Target, a HEPN domain-containing protein from unclassified Anaerolineae: MINIEKHVAYWRDTATKDLQFAERLINRDQEIAYGLFFVHLSLEKAIKAHVCKQTKQIPPRIHNLLALAKLGEVGLSQEQRDYCTKMNLYNIEGRYPDMYFPQPSLEKAQEYLATAKEMITWLLNQL

Starting antibody Fv, heavy and light variable domains: VH: QVQLQQSGAELMKPGASVKISCKATGYTFTDYTIAWVKQRPGHGLEWIGEIDPEDGVTNYNEKFKGKATFTADTSSNTAYMQLSSLTSEDSAVYYCARITIRDPEENYWGQGTTLTVSS VL: DIQMTQTTSSLSASLGDRVTISCRASQDRVFMLNWYQQKPDGTVKLLIYYASRLASGVPSRFSGSGSGTDYSLTISNLEQEDIATYFCQQANRLPFTFGGGTKLEIK

This is the structural model for those sequences.
Amino acid sequence: MINIEKHVAYWRDTATKDLQFAERLINRDQEIAYGLFFVHLSLEKAIKAHVCKQTKQIPPRIHNLLALAKLGEVGLSQEQRDYCTKMNLYNIEGRYPDMYFPQPSLEKAQEYLATAKEMITWLLNQL
Amino acid sequence: QVQLQQSGAELMKPGASVKISCKATGYTFTDYTIAWVKQRPGHGLEWIGEIDPEDGVTNYNEKFKGKATFTADTSSNTAYMQLSSLTSEDSAVYYCARITIRDPEENYWGQGTTLTVSS
Amino acid sequence: DIQMTQTTSSLSASLGDRVTISCRASQDRVFMLNWYQQKPDGTVKLLIYYASRLASGVPSRFSGSGSGTDYSLTISNLEQEDIATYFCQQANRLPFTFGGGTKLEIK
């Protein structure tokens, strides 16, 4: 028997912790690749909290933010959808982040982080 | 609940081959890689490598290339590790495990399989 | 390969003590660092991940800290059930590597 409230709390809480970790990696350590991986992961978990609440099931192992938002019936604006599409590039199928793409500048990574903070706050306030 | 159930202890002679199984239950088998880990007294834990059951892609620790071979059977949700040309150095406890960087709280270990290689 | 070193192979302490187990990496900023507990029966359990994050269900008397090359696991208010071997493990790069383990005994 699945305890939905416990699972929603898990996704919400770990999304928050992963975002804090991403901020430290980007701002303090300038570990851009891992930082953006955790930005994407935090968004994924925030949306998985919605999927869990909406479906009353453990969310499927999907990493595409738009697909998850659809499953969780999260109404994204066009701007939010465009952002999620861009952030999907930093999901690297369980591989090591520094192996797959040219890193954006620190300034660009900080912009992505700031947008993620806004979006995650918006997502979690709706739970 | 997630469970990785390993095959039982093996007693083998030098030069033989052995195949250890790891049956997964409680989750979608193809969603996670299965890692294999060797534990000997005095040598600690050694990551042997991993297999992705979805596409069969493997990563081996260079130390174990030629010694270990991984396979996965998605019809039975079972991962296998074959160890070839056994020597006494292969006597150890072997674990299968889900070890991931994405969701570490979803890491689970099998109960271990003891392999004894003696003449 | 990233070498992980636990220089203390065994450690004896009394119930209620605070113990610290050290782990050193051969490379800087090994922030993808896990701590595992292996009970005498061989059961392995994740305690800490990302160097300092406590896994769900793990008692709060366990904590992880460290940065750069030096990491530690601290157990406050030691209990009988904490008799185990503790391993650090880095997940920054393949191959994953483990420390040699620190066996904790209650005297």
């Amino acid at each position: 028997m699945i305890n939905i409230e416990k699972h929603v709390a898990y996704w919400r809480d770990t999304a928050t912790k992963d975002l804090q970790f991403a901020e430290r990696l980007i701002n303090r350590d300038q570990e851009i690749a891992y930082g953006l991986f955790f930005v994407h992961l935090s968004l994924e978990k925030a949306i998985k909290a919605h999927v869990c609440k909406q479906t009353k099931q453990i969310p499927p192992r999907i990493h595409n933010l738009l697909a998850l938002a659809k499953l969780g019936e999260v109404g994204l604006s066009q701007e939010q959808r465009d952002y999620c599409t861009k952030m999907n590039l930093y999901n690297i199928e369980g591989r090591y982040p520094d192996m797959y793409f040219p890193q954006p500048s620190l300034e660009k990574a900080q912009e992505y982080l700031a947008t993620a903070k806004e979006m995650i706050t918006w997502l979690l306030n709706q739970l | 609940q997630v469970q990785l159930q390993q095959s039982g202890a093996e007693l083998m002679k030098p030069g033989a081959s052995v195949k250890i199984s790891c049956k997964a239950t409680g989750y979608t088998f193809t969603d996670y890689t299965i890692a294999w880990v060797k534990q000997r007294p005095g040598h600690g834990l050694e990551w042997i490598g991993e297999i992705d059951p979805e596409d069969g892609v493997t990563n081996y620790n260079e130390k174990f290339k030629g010694k270990a071979t991984f396979t996965a059977d998605t019809s039975s949700n079972t991962a296998y590790m074959q160890l070839s040309s056994l020597t006494s150095e292969d006597s150890a406890v072997y674990y299968c495990a889900r070890i991931t960087i994405r969701d570490p709280e979803e890491n689970y270990w099998g109960q271990g399989t003891t392999l004894t290689v003696s003449s | 390969d990233i070498q992980m070193t636990q220089t203390t192979s065994s450690l004896s302490a009394s119930l209620g003590d605070r113990v610290t187990i050290s782990c050193r990496a051969s490379q800087d900023r090994v922030f993808m660092l896990n701590w595992y507990q292996q009970k005498p029966d061989g059961t392995v359990k994740l305690l800490i991940y990302y160097a300092s994050r406590l896994a769900s269900g793990v008692p709060s008397r366990f904590s992880g800290s460290g940065s750069g090359t030096d990491y530690s696991l601290t157990i406050s208010n030691l209990e009988q059930e904490d008799i185990a071997t503790y391993f650090c493990q880095q997940a920054n790069r393949l191959p994953f590597t483990f420390g040699g383990g620190t066996k904790l005994e209650i005297k």

The site spans helical target residues, including Y10, F21, Y34, F37, F38 and E44, and loop residues, including E31, R61, H63 and E93 to P97. Numbering is sequential along each chain, and antibody residues are marked heavy or light. Every structure and binding outcome here is computed rather than measured.

## Light 92

What does light N92L do in CDR-L3?

Result: The mutant ranks better and becomes the working design. Leucine keeps the backbone hydrogen bond to target Y34 and also lies against that tyrosine, probably adding useful nonpolar contact.

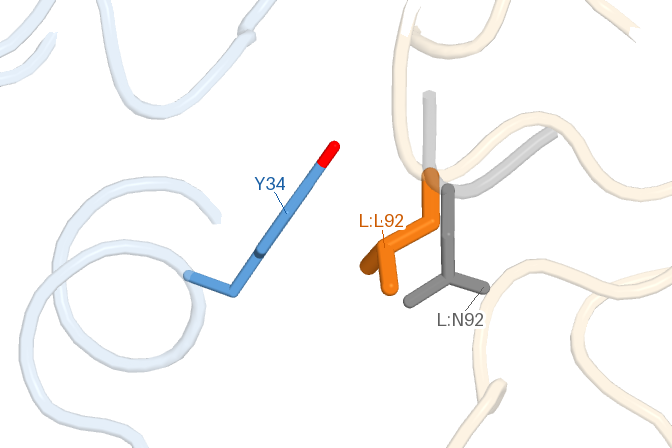
Light N92L beside target Y34, with the old side chain gray, the new one orange and target residues blue. These views use one predicted model apiece and draw its polar contacts as dashes; some don't hold up in repeat predictions, and the text doesn't count them.

## Heavy 102

How does heavy R102H fare in CDR-H3?

Result: Computed binding goes down, so arginine stays. Histidine adds contact with target L41 and E93, but loses the hydrogen bond to target N91 and replaces the salt bridge to target E44 with a hydrogen bond. Those losses may outweigh the gains.

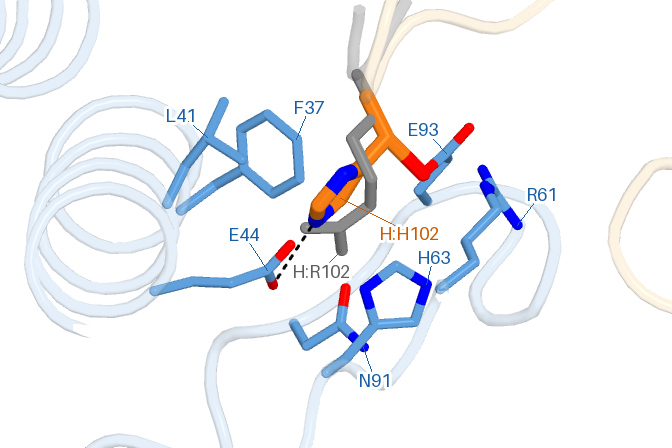
Heavy R102H with target F37, L41, E44, H63 and N91.

## Heavy 31, amide

What follows from heavy D31N in CDR-H1?

Result: It ranks worse and is dropped. Asparagine still touches target R61, but the backbone hydrogen bond disappears. Removing a negative charge near arginine may also matter.

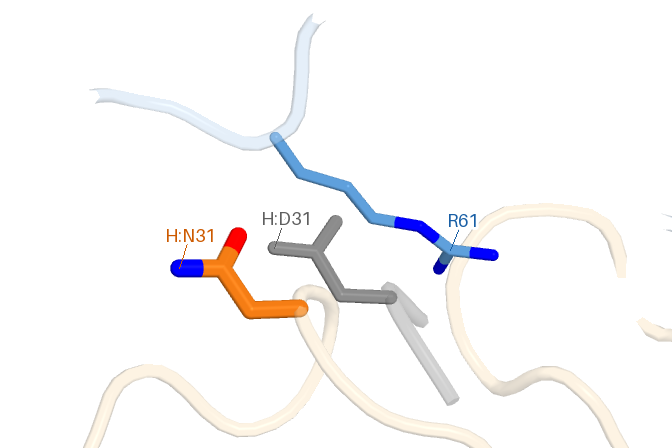
Heavy D31N beside target R61.

## Heavy 31, aromatic

And heavy D31Y?

Result: This is computed to be unfavorable, and aspartate remains. Tyrosine rests against target P60 and R61 without the backbone hydrogen bond. Target R61 gains salt bridges to heavy D52 and E54 but loses contact with heavy Y32, a rearrangement that apparently does not compensate.

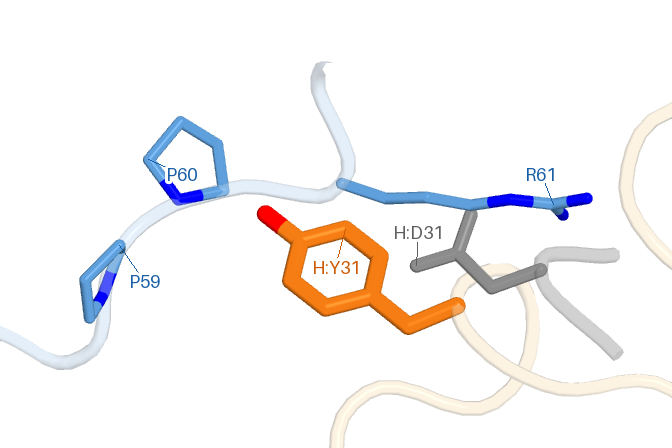
Heavy D31Y with target P60 and R61.

## Heavy 100 and 102, light 94

What happens with heavy T100D/R102H in CDR-H3 plus light L94F in CDR-L3?

Result: The combination is predicted to stabilize the complex, and all three mutations join the working design. Heavy T100 only grazes target R61, whereas aspartate forms a salt bridge. Heavy H102 gives up the salt bridge to target E44, but keeps the hydrogen bond to target N91 and removes a positive charge near R61. Light F94, like leucine, contacts target Y96. Heavy R102H ranks worse alone, so context seems important, and no single mutation can take the credit.

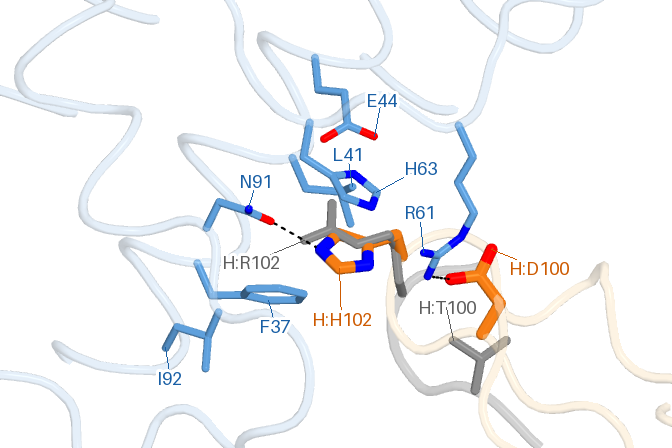
Heavy T100D/R102H with target F37, E44, R61, H63 and N91.

## Heavy 105, shorter acid

What is the effect of heavy E105D in CDR-H3?

Result: Computed binding goes up, and the mutation is kept. Glutamate simply rests against target Y10, while the shorter aspartate hydrogen-bonds to it. Heavy E50 and N59 also gain contact with target Y96, and heavy I101 with target R95, suggesting a better overall fit.

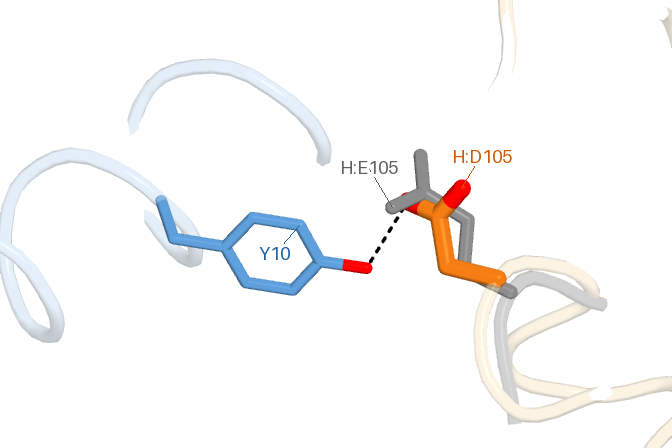
Heavy E105D beside target Y10.

## Light 50

How does light Y50K fare in CDR-L2?

Result: It ranks far worse and is discarded. Tyrosine sits against target F21 and F38, a nonpolar surface that plausibly suits a ring better than a charge. The mutant's placement is too uncertain to describe lysine's contacts.

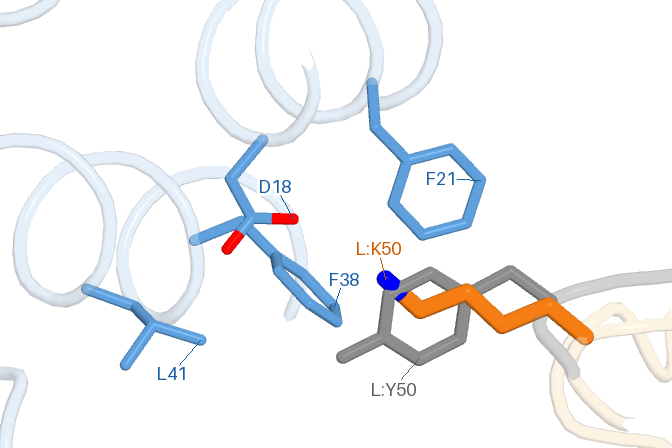
Light Y50K with target F21 and F38.

## Heavy 31, light 31 and 50

What comes of heavy D31E plus light F31E/Y50W, in CDR-H1, CDR-L1 and CDR-L2?

Result: Computed binding falls sharply, and none is kept. Heavy E31 retains only the backbone hydrogen bond to target R61. Light F31 touches target F21, L25, E31 and Y34, but glutamate reaches only F21. Light W50 keeps target F38 and trades F21 for L41. Disrupting this largely nonpolar patch is a likely cause, though the mutations' effects cannot be separated.

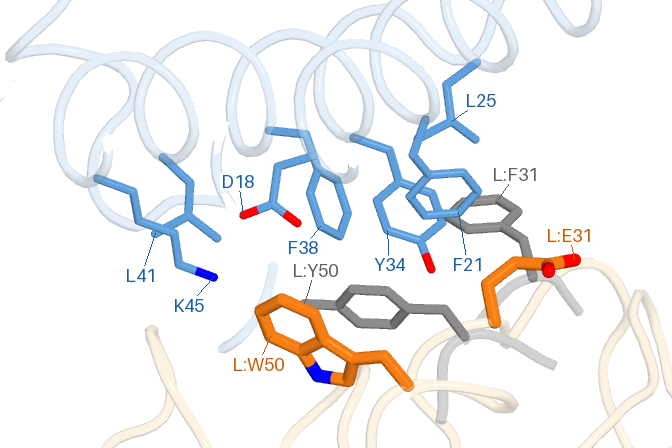
Light F31E/Y50W with target F21, L25, Y34, F38 and L41.

## Heavy 101, smaller branch

What does heavy I101V do in CDR-H3?

Result: The mutant ranks about the same, and isoleucine stays. Both side chains touch target F37, E93 and R95, so the extra carbon seems dispensable.

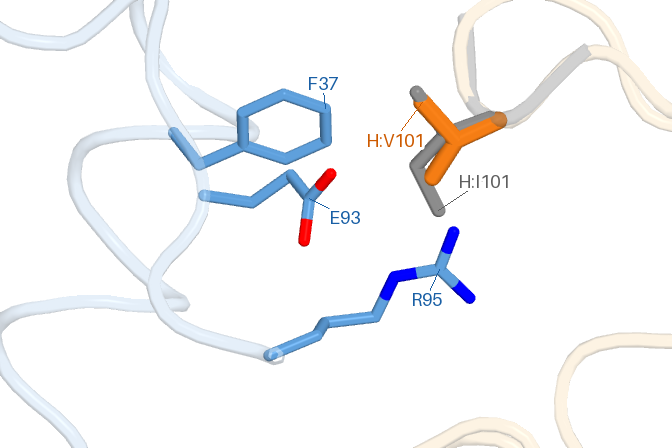
Heavy I101V with target F37, E93 and R95.

## Light 31

How does light F31V fare?

Result: It is predicted to destabilize the complex greatly and is dropped. Valine still meets target F21 and L25 but not E31 or Y34, and the salt bridge from light R29 to target E31 disappears. Nonpolar character seems insufficient without the ring's reach.

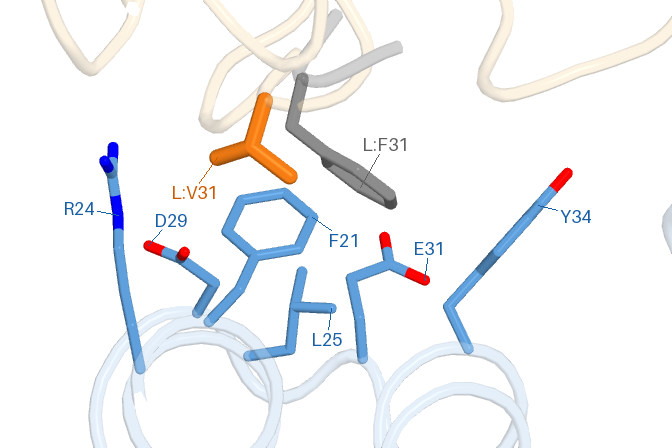
Light F31V with target F21, L25, E31 and Y34.

## Heavy 105, opposite charge

What follows from heavy D105R?

Result: It ranks worse, so aspartate remains. Arginine also hydrogen-bonds to target Y10, so that bond alone cannot explain the preference. Heavy D103 loses its packing against Y10, and light R29 switches its salt bridge from target E31 to D29, suggesting that the longer, positive side chain shifts the fit.

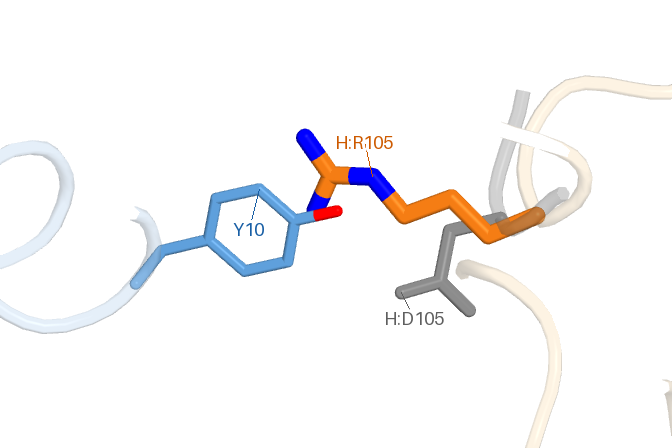
Heavy D105R beside target Y10.

## Light 29, aromatic

What is the effect of light R29F in CDR-L1?

Result: The mutation is computed to be strongly unfavorable and is set aside. Phenylalanine still touches target D29 but cannot form arginine's salt bridge to target E31. An uncharged ring probably suits this acidic spot poorly.

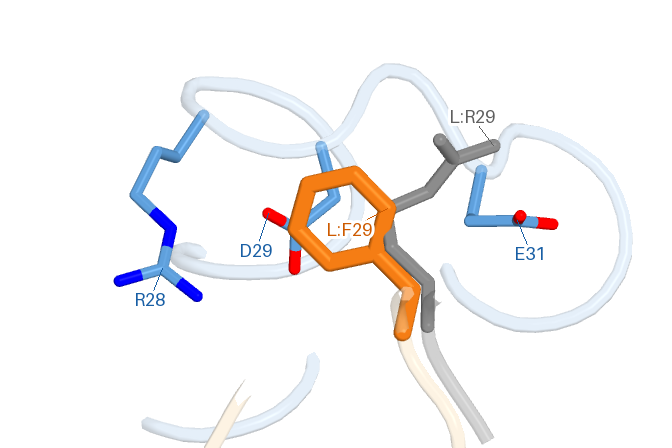
Light R29F with target D29 and E31.

## Light 29, lysine

And light R29K?

Result: Computed binding goes down, and arginine stays. Lysine hydrogen-bonds to the backbone of target D29 but misses the salt bridge to target E31. Charge alone seems insufficient, and arginine's longer reach and broad tip may matter.

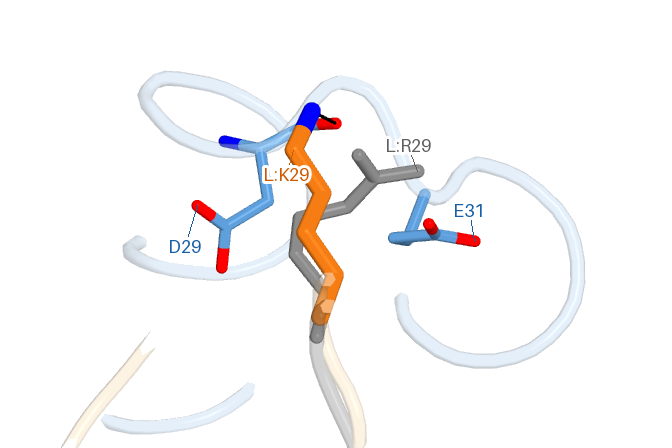
Light R29K with target D29 and E31.

## Heavy 31, branched

What happens with heavy D31V?

Result: It ranks far worse and is discarded. Valine preserves both the backbone hydrogen bond and the contact with target R61, so local contacts do not explain the drop. Lost charge may contribute, as may distant losses such as the hydrogen bond from heavy D105 to target Y10.

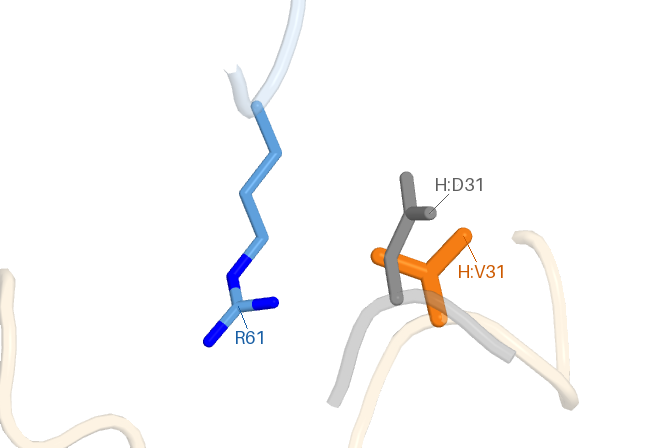
Heavy D31V beside target R61.

## Heavy 101, charged

How does heavy I101K fare?

Result: Computed binding drops steeply, so isoleucine remains. Lysine leaves target F37, E93 and R95 for Y96, and light A91 and F94 lose their backbone hydrogen bonds to R95. A long, positive side chain beside that arginine probably disturbs the fit against the target loop.

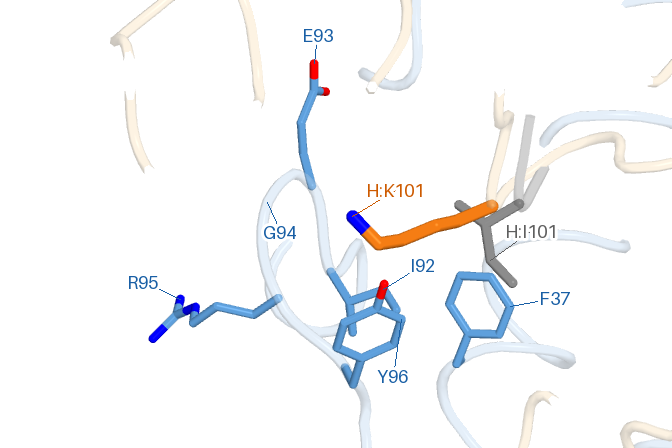
Heavy I101K with target F37, E93, R95 and Y96.

## Heavy 105, nonpolar

What does heavy D105L do?

Result: The mutant ranks far worse and is not kept. Leucine touches target Y10, but its side chain cannot hydrogen-bond, and heavy D103 loses its packing there. Together with the glutamate and arginine variants, this suggests a preference for a short polar side chain.

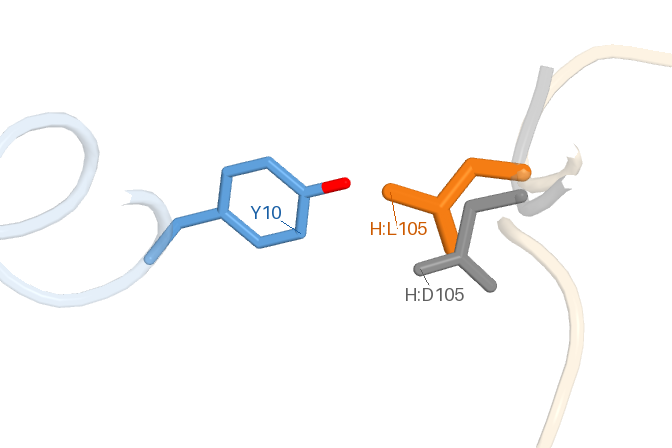
Heavy D105L beside target Y10.

## The final design

The best design carries heavy T100D/R102H/E105D and light N92L/L94F. It ranks far better than the start, with a confidently predicted interface.

Final sequence: VH: QVQLQQSGAELMKPGASVKISCKATGYTFTDYTIAWVKQRPGHGLEWIGEIDPEDGVTNYNEKFKGKATFTADTSSNTAYMQLSSLTSEDSAVYYCARIDIHDPDENYWGQGTTLTVSS VL: DIQMTQTTSSLSASLGDRVTISCRASQDRVFMLNWYQQKPDGTVKLLIYYASRLASGVPSRFSGSGSGTDYSLTISNLEQEDIATYFCQQALRFPFTFGGGTKLEIK

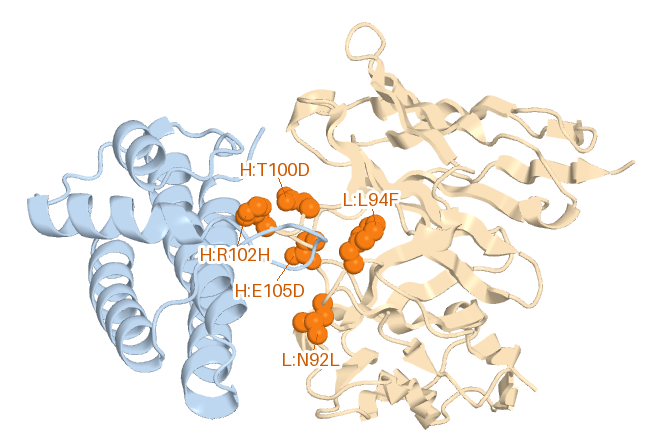
The final complex, with the target pale blue, the binder pale orange and side chains that differ from the start as orange spheres.

## What this target wants

The predictions favor nonpolar cover for target F21, L25, Y34 and F38, from phenylalanine at light 31, tyrosine at light 50 and leucine at light 92. Heavy 101 suits isoleucine or valine against target F37 and R95.

Among polar contacts, they favor arginine at light 29 for target E31, aspartate at heavy 105 for target Y10, and aspartate at heavy 31 beside target R61. Heavy D100, heavy H102 and light F94 are supported only as a set.

The predictions argue against lysine at light 50 or heavy 101, a smaller side chain at light 31, and even conservative swaps that lose a specific interaction, such as light R29K and heavy D31N.